Designing a minibinder against a Sideroxydans chalcone isomerase family protein

The target is a chalcone isomerase family protein from Sideroxydans sp., and its sequence here may cover just one domain. The binding site combines a greasy patch with nearby positive charges, offered by lysine side chains. The binder is a helical minibinder of 64 residues. All structures and outcomes here are computed, so every change in binding is a prediction and none is a measurement.

Target sequence: MNKILWAVCGLLLSLNANARDVADVRVAEAAQVSGHSLQLNGAGTRTKVIIDVYVGALYLESRMTSAEAVLADKGVKRVALHMLYGMKSAKLLDAFKKGLEENHSAAELAALDGGMKKFFAIFDSVSGVSPGDTIFLDYLPAIGTKVIINGKERGVVEGADVNRALLKIWLGENPVEKSLKKDMLGLN

Starting binder: DIQRELAGLVDLIVEGDLDEEEARVAIRKKLEQMPGLSPEEKARLAEELMARFREVRARRRAAQ

Co-folded model of the target and the binder:
Amino acid sequence: MNKILWAVCGLLLSLNANARDVADVRVAEAAQVSGHSLQLNGAGTRTKVIIDVYVGALYLESRMTSAEAVLADKGVKRVALHMLYGMKSAKLLDAFKKGLEENHSAAELAALDGGMKKFFAIFDSVSGVSPGDTIFLDYLPAIGTKVIINGKERGVVEGADVNRALLKIWLGENPVEKSLKKDMLGLN
Amino acid sequence: DIQRELAGLVDLIVEGDLDEEEARVAIRKKLEQMPGLSPEEKARLAEELMARFREVRARRRAAQ
Repeated sequence: MNKILWAVCGLLLSLNANARDVADVRVAEAAQVSGHSLQLNGAGTRTKVIIDVYVGALYLESRMTSAEAVLADKGVKRVALHMLYGMKSAKLLDAFKKGLEENHSAAELAALDGGMKKFFAIFDSVSGVSPGDTIFLDYLPAIGTKVIINGKERGVVEGADVNRALLKIWLGENPVEKSLKKDMLGLN
Repeated sequence: DIQRELAGLVDLIVEGDLDEEEARVAIRKKLEQMPGLSPEEKARLAEELMARFREVRARRRAAQ
């Protein structure tokens, strides 16, 4: 009887293990993106000195452990940011811009200028983010990158090249944080 | 050990390219983690560390 009770408790805990905790954020192990089933590839914390800024999570159709594979993949993707630190939209955009500049030449940024301006303009209707807010960057090959804030679609930017450029913020050769890149690639 | 913990924080904040708002948050967070400081002592140290932050950042910018 006691062995059966322990087995049932252990099984119930196993059945509820469809999420993981990262820096007090409950990160789902799976996501649905416009009818496409994605799995969590990895997640980690962006930390500026001692400030926890967000948990970043990467969702893919299949597991990939190299940045090159993810950047070449043409499938549906999600980058999910679970905010831990509040900031105005201007500061959030400055962070995106810095990450883009660290991973692209001036010529590459010039070629992406139209798409990047459309991406930044999506945040014109949003004053900022607070702790507990979410930002999703959903790539859909036929549509582009959909920006979703707290479950509300804010806009879409066409182009696989735009999505690849955004992914390089976390996965490029000069990522926003090397430990977060490793975590998002599932390389602990 | 408190002085040792504070000695490098400002340098890390400047090296991390934190702005004034972020620097204030980091300093407050560090001071809240330290036992034995009254609210008055935390406020005074926060202002002293912010002044130091501005000074170090200004010198770094002048050297460029």

On the target, V49 and I50 sit in a loop between the strand residues K48 and I51. Y85 lies in another loop, and K91 and K98 are in helices.

The starting binder meets this site mainly with its second helix and the loop before it. In the loop, L18 rests against target K48 and V49, and D19 forms a salt bridge with K91. In the helix, E22 pairs with K48 and K91 and leans on Y85, while V25 touches I51 and Y85. A26 covers I50 and I51, and K29 lies against I50 and hydrogen bonds to its backbone. Each trial is compared with the working design, the best one so far.

Q: After E22D, how well does this binder bind?

A: Probably better than before. Aspartate keeps the negative charge on a shorter side chain. It gives up the salt bridge to target K48, keeps the one to K91, and adds a hydrogen bond to Y85 while still resting against it. Binder L9 also comes into contact with target I50. The shorter acid may let the two surfaces settle together more snugly. The swap joins the working design.

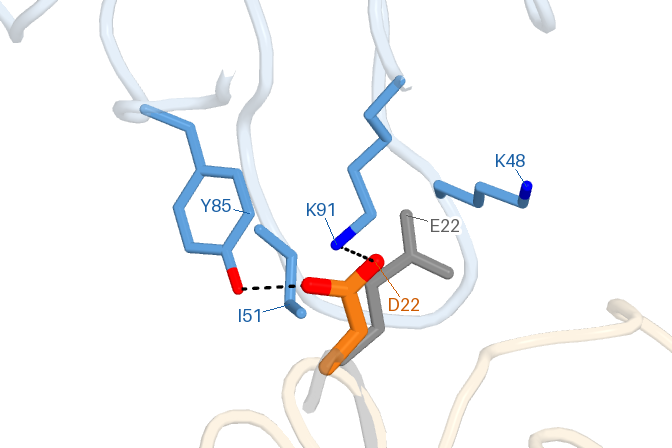
E22D near target K48, I51, Y85 and K91, with the old side chain in gray, the new one in orange and the target's residues in blue. The close-ups each come from a single predicted structure, whose polar contacts are dashed; the discussion ignores those that don't recur across predictions.

Q: What is the best estimate for L12Y: does it strengthen, weaken or preserve binding?

A: It weakens binding, by this estimate. L12, in the binder's first helix, only grazes target V49. Tyrosine makes fuller contact there, but binder L9 loses its hold on I50. The bulky ring may gain its own contact by nudging the helix out of place. Leucine stays.

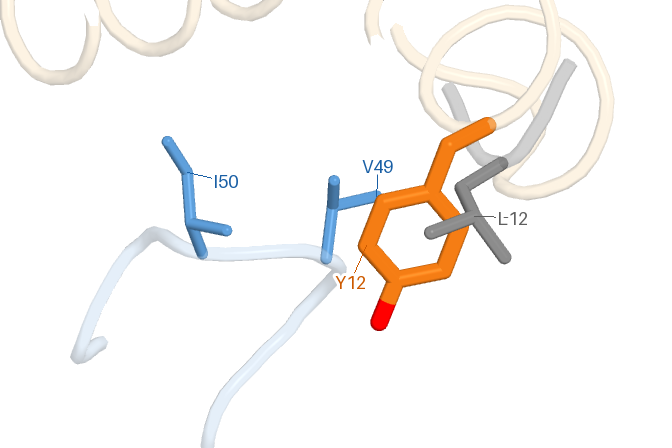
L12Y, with target V49 and I50.

Q: Does G16H + D22V weaken binding?

A: Yes, it is predicted to weaken it greatly, and the variant has no reliable bound position. Valine cannot make the aspartate's hydrogen bond to target Y85 or its salt bridge to K91. Histidine adds bulk at the end of the first helix, where glycine just brushed target K48 and V49. Either could be responsible, and neither is kept.

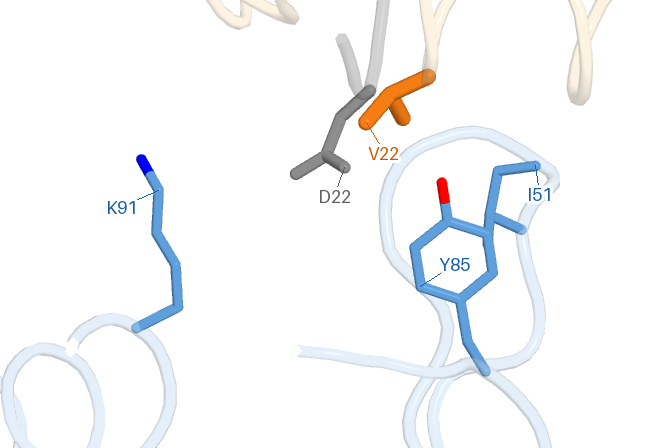
D22V, with target I51, Y85 and K91.

Q: For I13M + D19K + A26M + K30I, which way does binding move?

A: Sharply downward in the prediction, with no convincing placement on the target. D19K puts a positive charge where an acid paired with target K91, and A26M puts a long side chain where a small one fitted against I50 and I51. Binder I13 and K30 had only glancing contact with V49 and I50, respectively. Repulsion and crowding are both plausible, but this trial cannot separate them. The set is dropped.

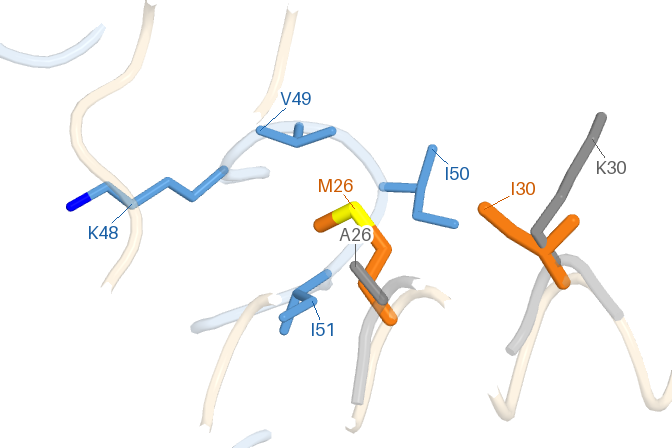
A26M + K30I laid onto the earlier design's pose, with target K48, V49, I50 and I51.

Q: How would L12K change the binder's engagement with the target?

A: Predicted engagement stays about the same. Lysine skims target V49 just as leucine does. Accepting a charge suggests that this position lies at the exposed rim of the interface, where a flexible side chain can reach water. The working design keeps leucine.

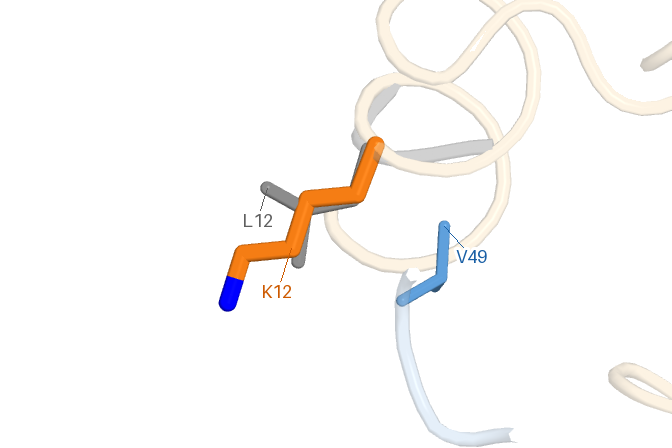
L12K beside target V49.

Q: After G16S + D17S + D22E + K29R, how well does the binder bind?

A: Probably far less well, and no dependable complex emerges. D17S removes a salt bridge that the working design makes with target K98, and D22E restores the less favored acid. G16S adds a small side chain near K48, while K29R enlarges the residue that hydrogen bonds to the I50 backbone. Several modest costs may add up, but no single swap can be blamed. None carries forward from this trial.

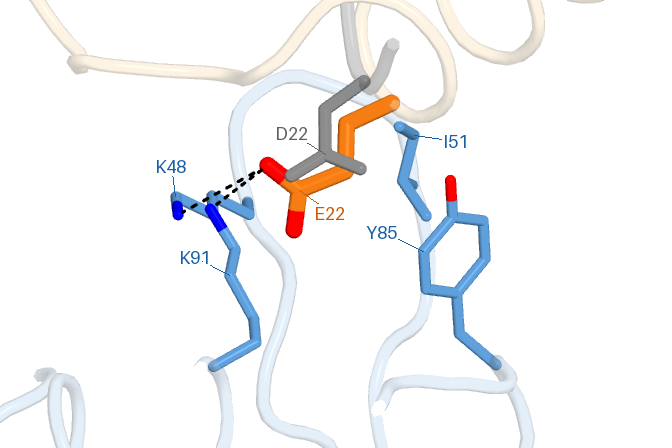
D22E, with target K48, I51, Y85 and K91.

Q: Is L9M + I13V + G16D + L18A likely to strengthen, weaken or preserve binding?

A: It weakens binding severely, by this estimate, leaving the bound arrangement uncertain. All of these positions face the target's K48 to I50 stretch. L18A removes most of the side chain lying on K48 and V49, L9M reshapes the contact with I50, and the other swaps alter residues that barely reach the target. Lost hydrophobic cover is one possible cause. The working design is unchanged.

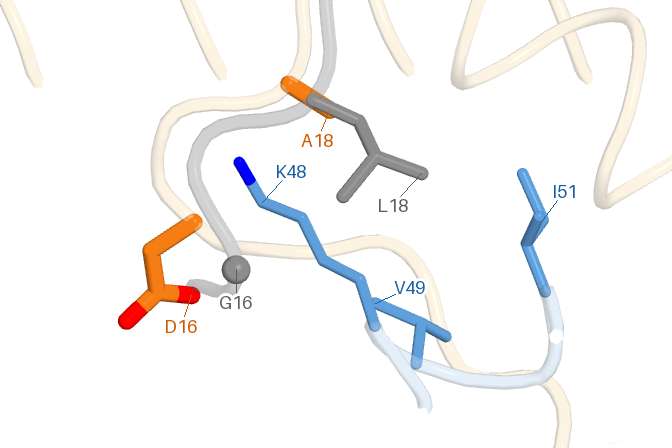
L18A + G16D laid onto the earlier design's pose, with target K48, V49 and I51.

Q: Does L18F weaken binding?

A: No, it is predicted to strengthen it. Phenylalanine keeps the leucine's contacts with target K48 and V49 and extends to I51. The backbone of binder G16 also gains a hydrogen bond to K48. A broad, nonpolar ring seems well suited to a surface made of branched hydrocarbon side chains and the greasy stem of a lysine. F18 enters the working design.

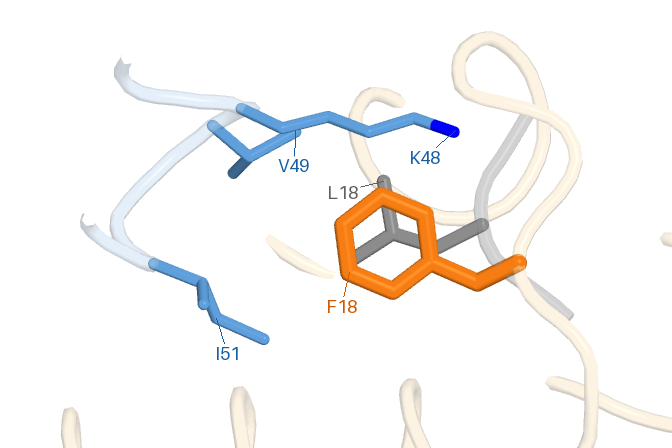
L18F, with target K48, V49 and I51.

Q: In which direction does D22L shift binding?

A: Steeply downward, according to the prediction, and the binder finds no trustworthy fit. Leucine is close to aspartate in shape, but it can neither hydrogen bond to target Y85 nor pair with K91. Since this swap comes alone, it points to a need for polar chemistry here, consistent with both acids giving a bound model. D22 stays.

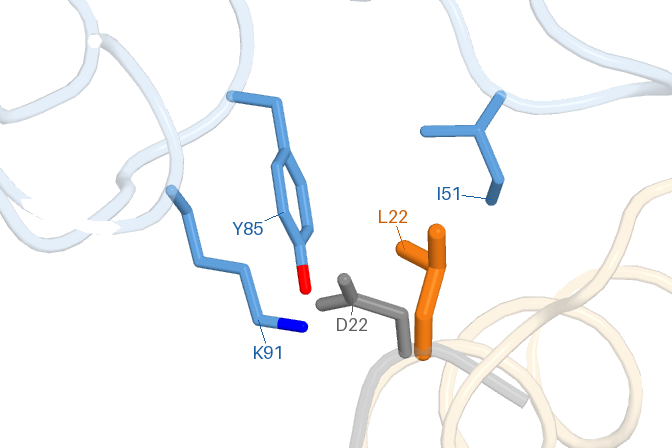
D22L, with target I51, Y85 and K91.

Q: How would F18H change engagement with the target?

A: It is expected to weaken engagement greatly, with no settled binding position. Histidine is still a ring, but it is smaller and much more polar. It probably makes a poor cover for target K48, V49 and I51, where its nitrogens would give up water with little in return. The swap is discarded.

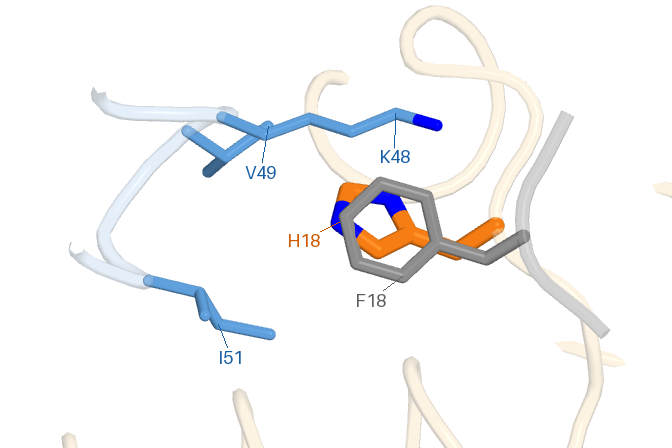
F18H, with target K48, V49 and I51.

Q: After F18V, how well does the binder bind?

A: Probably much less well. Valine still touches target K48 but no longer reaches V49 or I51. Being hydrophobic is apparently not enough: reach matters too, which fits phenylalanine leading leucine and valine trailing. F18 remains.

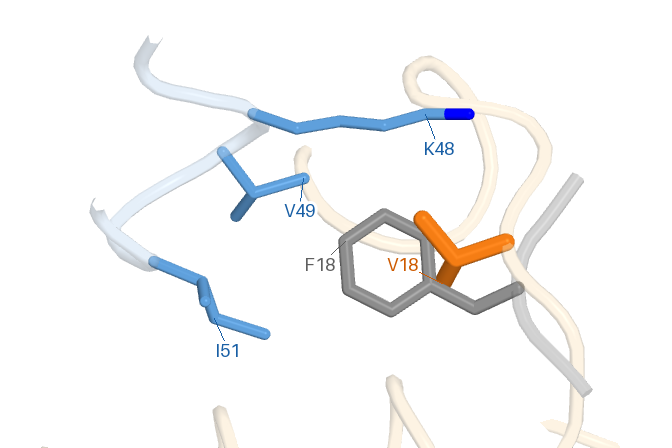
F18V, with target K48, V49 and I51.

Q: What is the best estimate for G16S + K29L: stronger, weaker or preserved binding?

A: Stronger, by this estimate. Serine keeps the backbone hydrogen bond to target K48. Leucine gives up the lysine's hydrogen bond and contact with I50 and settles against I51 instead, while binder I13 now presses on V49. Extra nonpolar contact may help, as may removing a positive charge near a lysine-rich site, but the credit belongs to the pair. Both join the working design.

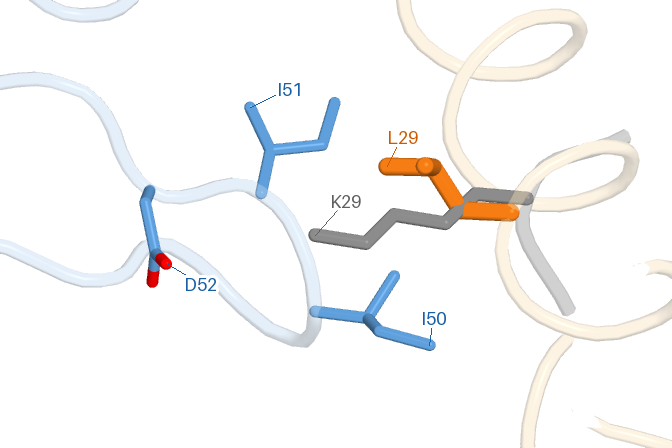
K29L, with target I50, I51 and D52.

Q: Does D19E weaken binding?

A: Yes, and the predicted loss is large. The charge is unchanged, yet glutamate loses the salt bridge to target K91 and finds no lasting replacement. Binder I13 also slips off V49. The extra carbon may misplace the acid or disturb the loop, whose shape aspartate can often stabilize. D19 is retained.

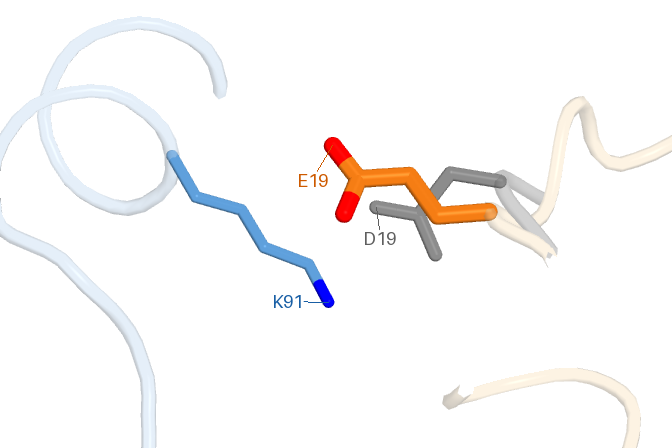
D19E near target K91.

Q: For D19F, which way does binding move?

A: Far downward in the prediction, and no credible bound structure results. Phenylalanine replaces the acid that paired with target K91 with a bulky, uncharged ring. Together with the glutamate result, this suggests that the position needs both aspartate's charge and its short length. The swap is left behind.

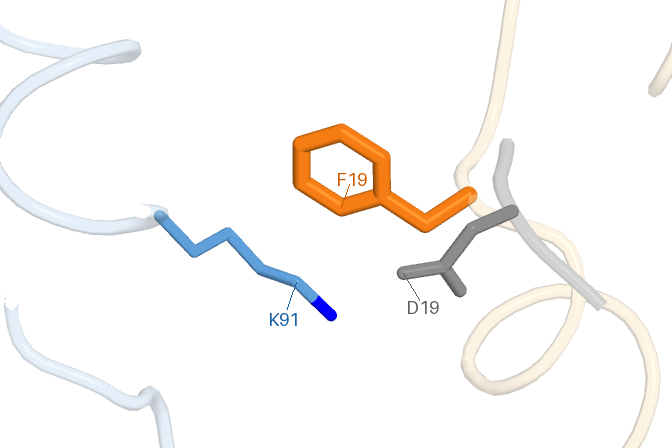
D19F laid onto the earlier design's pose, with target K91.

Q: How would I2R + G8E + L12Q + I13M change engagement with the target?

A: It is predicted to strengthen engagement. Binder positions 2 and 8 make no sustained target contact before or after. Glutamine rests on V49, as leucine does by this stage, and methionine touches V49 more lightly than isoleucine did. The contacts do not explain the gain. Replacing a glycine might steady the first helix, though nothing isolates that effect. The whole set is carried forward.

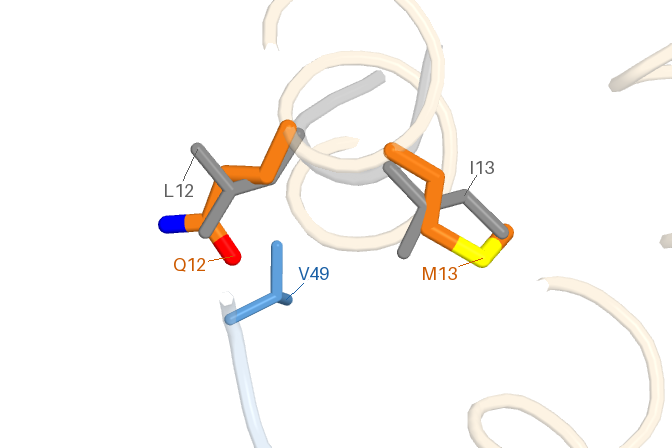
L12Q + I13M beside target V49.

Q: After S16D + D17M, how well does the binder bind?

A: Probably less well than before. D16 touches target V49 but lacks the backbone hydrogen bond to K48, and M17 loses the salt bridge to K98 without finding another partner. Along the binder's second helix, L29 regains a lapsed contact with I51 and K30 meets I50, while A26 leaves I50. The new packing apparently fails to repay the lost polar links. Neither swap is kept.

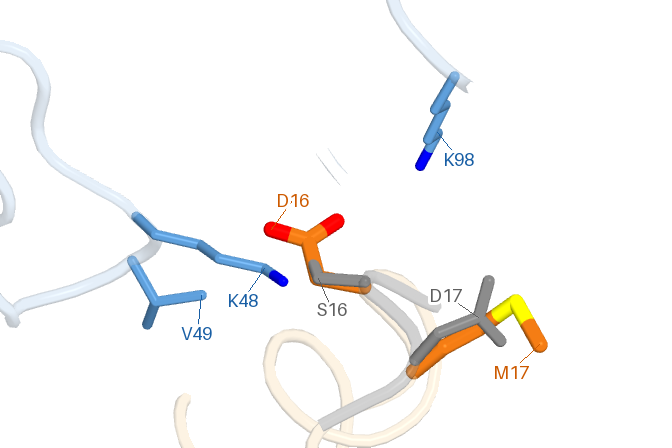
S16D + D17M, with target K48, V49 and K98.

Q: Is E15S likely to strengthen, weaken or preserve binding?

A: It roughly preserves binding, by this estimate. Neither glutamate nor serine at this first-helix position keeps contact with the target, so the charge here seems to matter little. E15 stays.

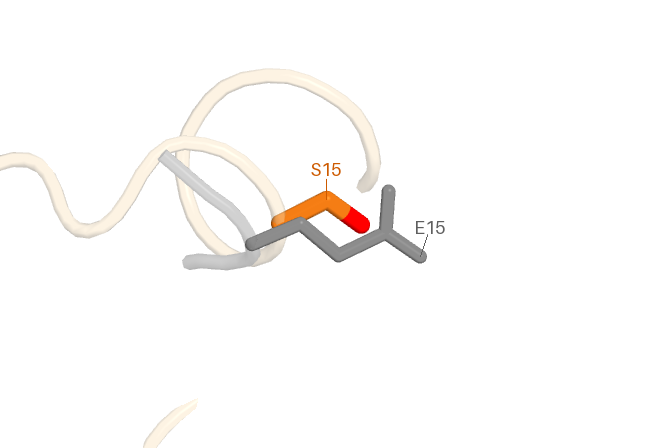
E15S, with no target residue close enough to be drawn.

The best design overall carries I2R + G8E + L12Q + I13M + G16S + L18F + E22D + K29L. It is predicted to bind far better than the start, and its interface is modelled with confidence.

Final binder: DRQRELAELVDQMVESDFDEEDARVAIRLKLEQMPGLSPEEKARLAEELMARFREVRARRRAAQ

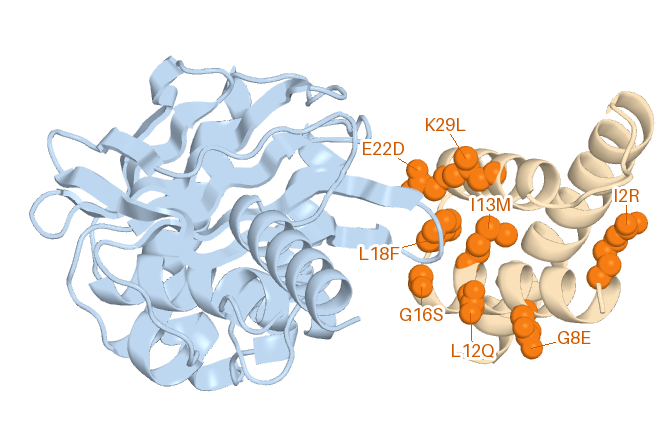
The whole final complex, with the target in pale blue, the binder in pale orange and the side chains that differ from the start as orange spheres.

For this target, the predictions favor a hydrophobic center flanked by short acids. Binder position 18 does best with a large nonpolar ring, F18, spanning target K48, V49 and I51. Binder L9, V25 and A26 complete the cover over I50, I51 and Y85, with Q12 against V49 at the rim. Aspartate is favored at binder position 19, facing K91, and at 22, facing Y85 and K91. D17 pairs with K98 and the backbone of S16 bonds to K48, although those positions were only changed alongside others.

The predictions argue against a shorter or polar side chain at binder position 18, a longer acid or a hydrophobic residue at 19 or 22, and a bulky ring at 12. They leave more freedom for flexible polar residues at 12, and at 15, which stays clear of the target.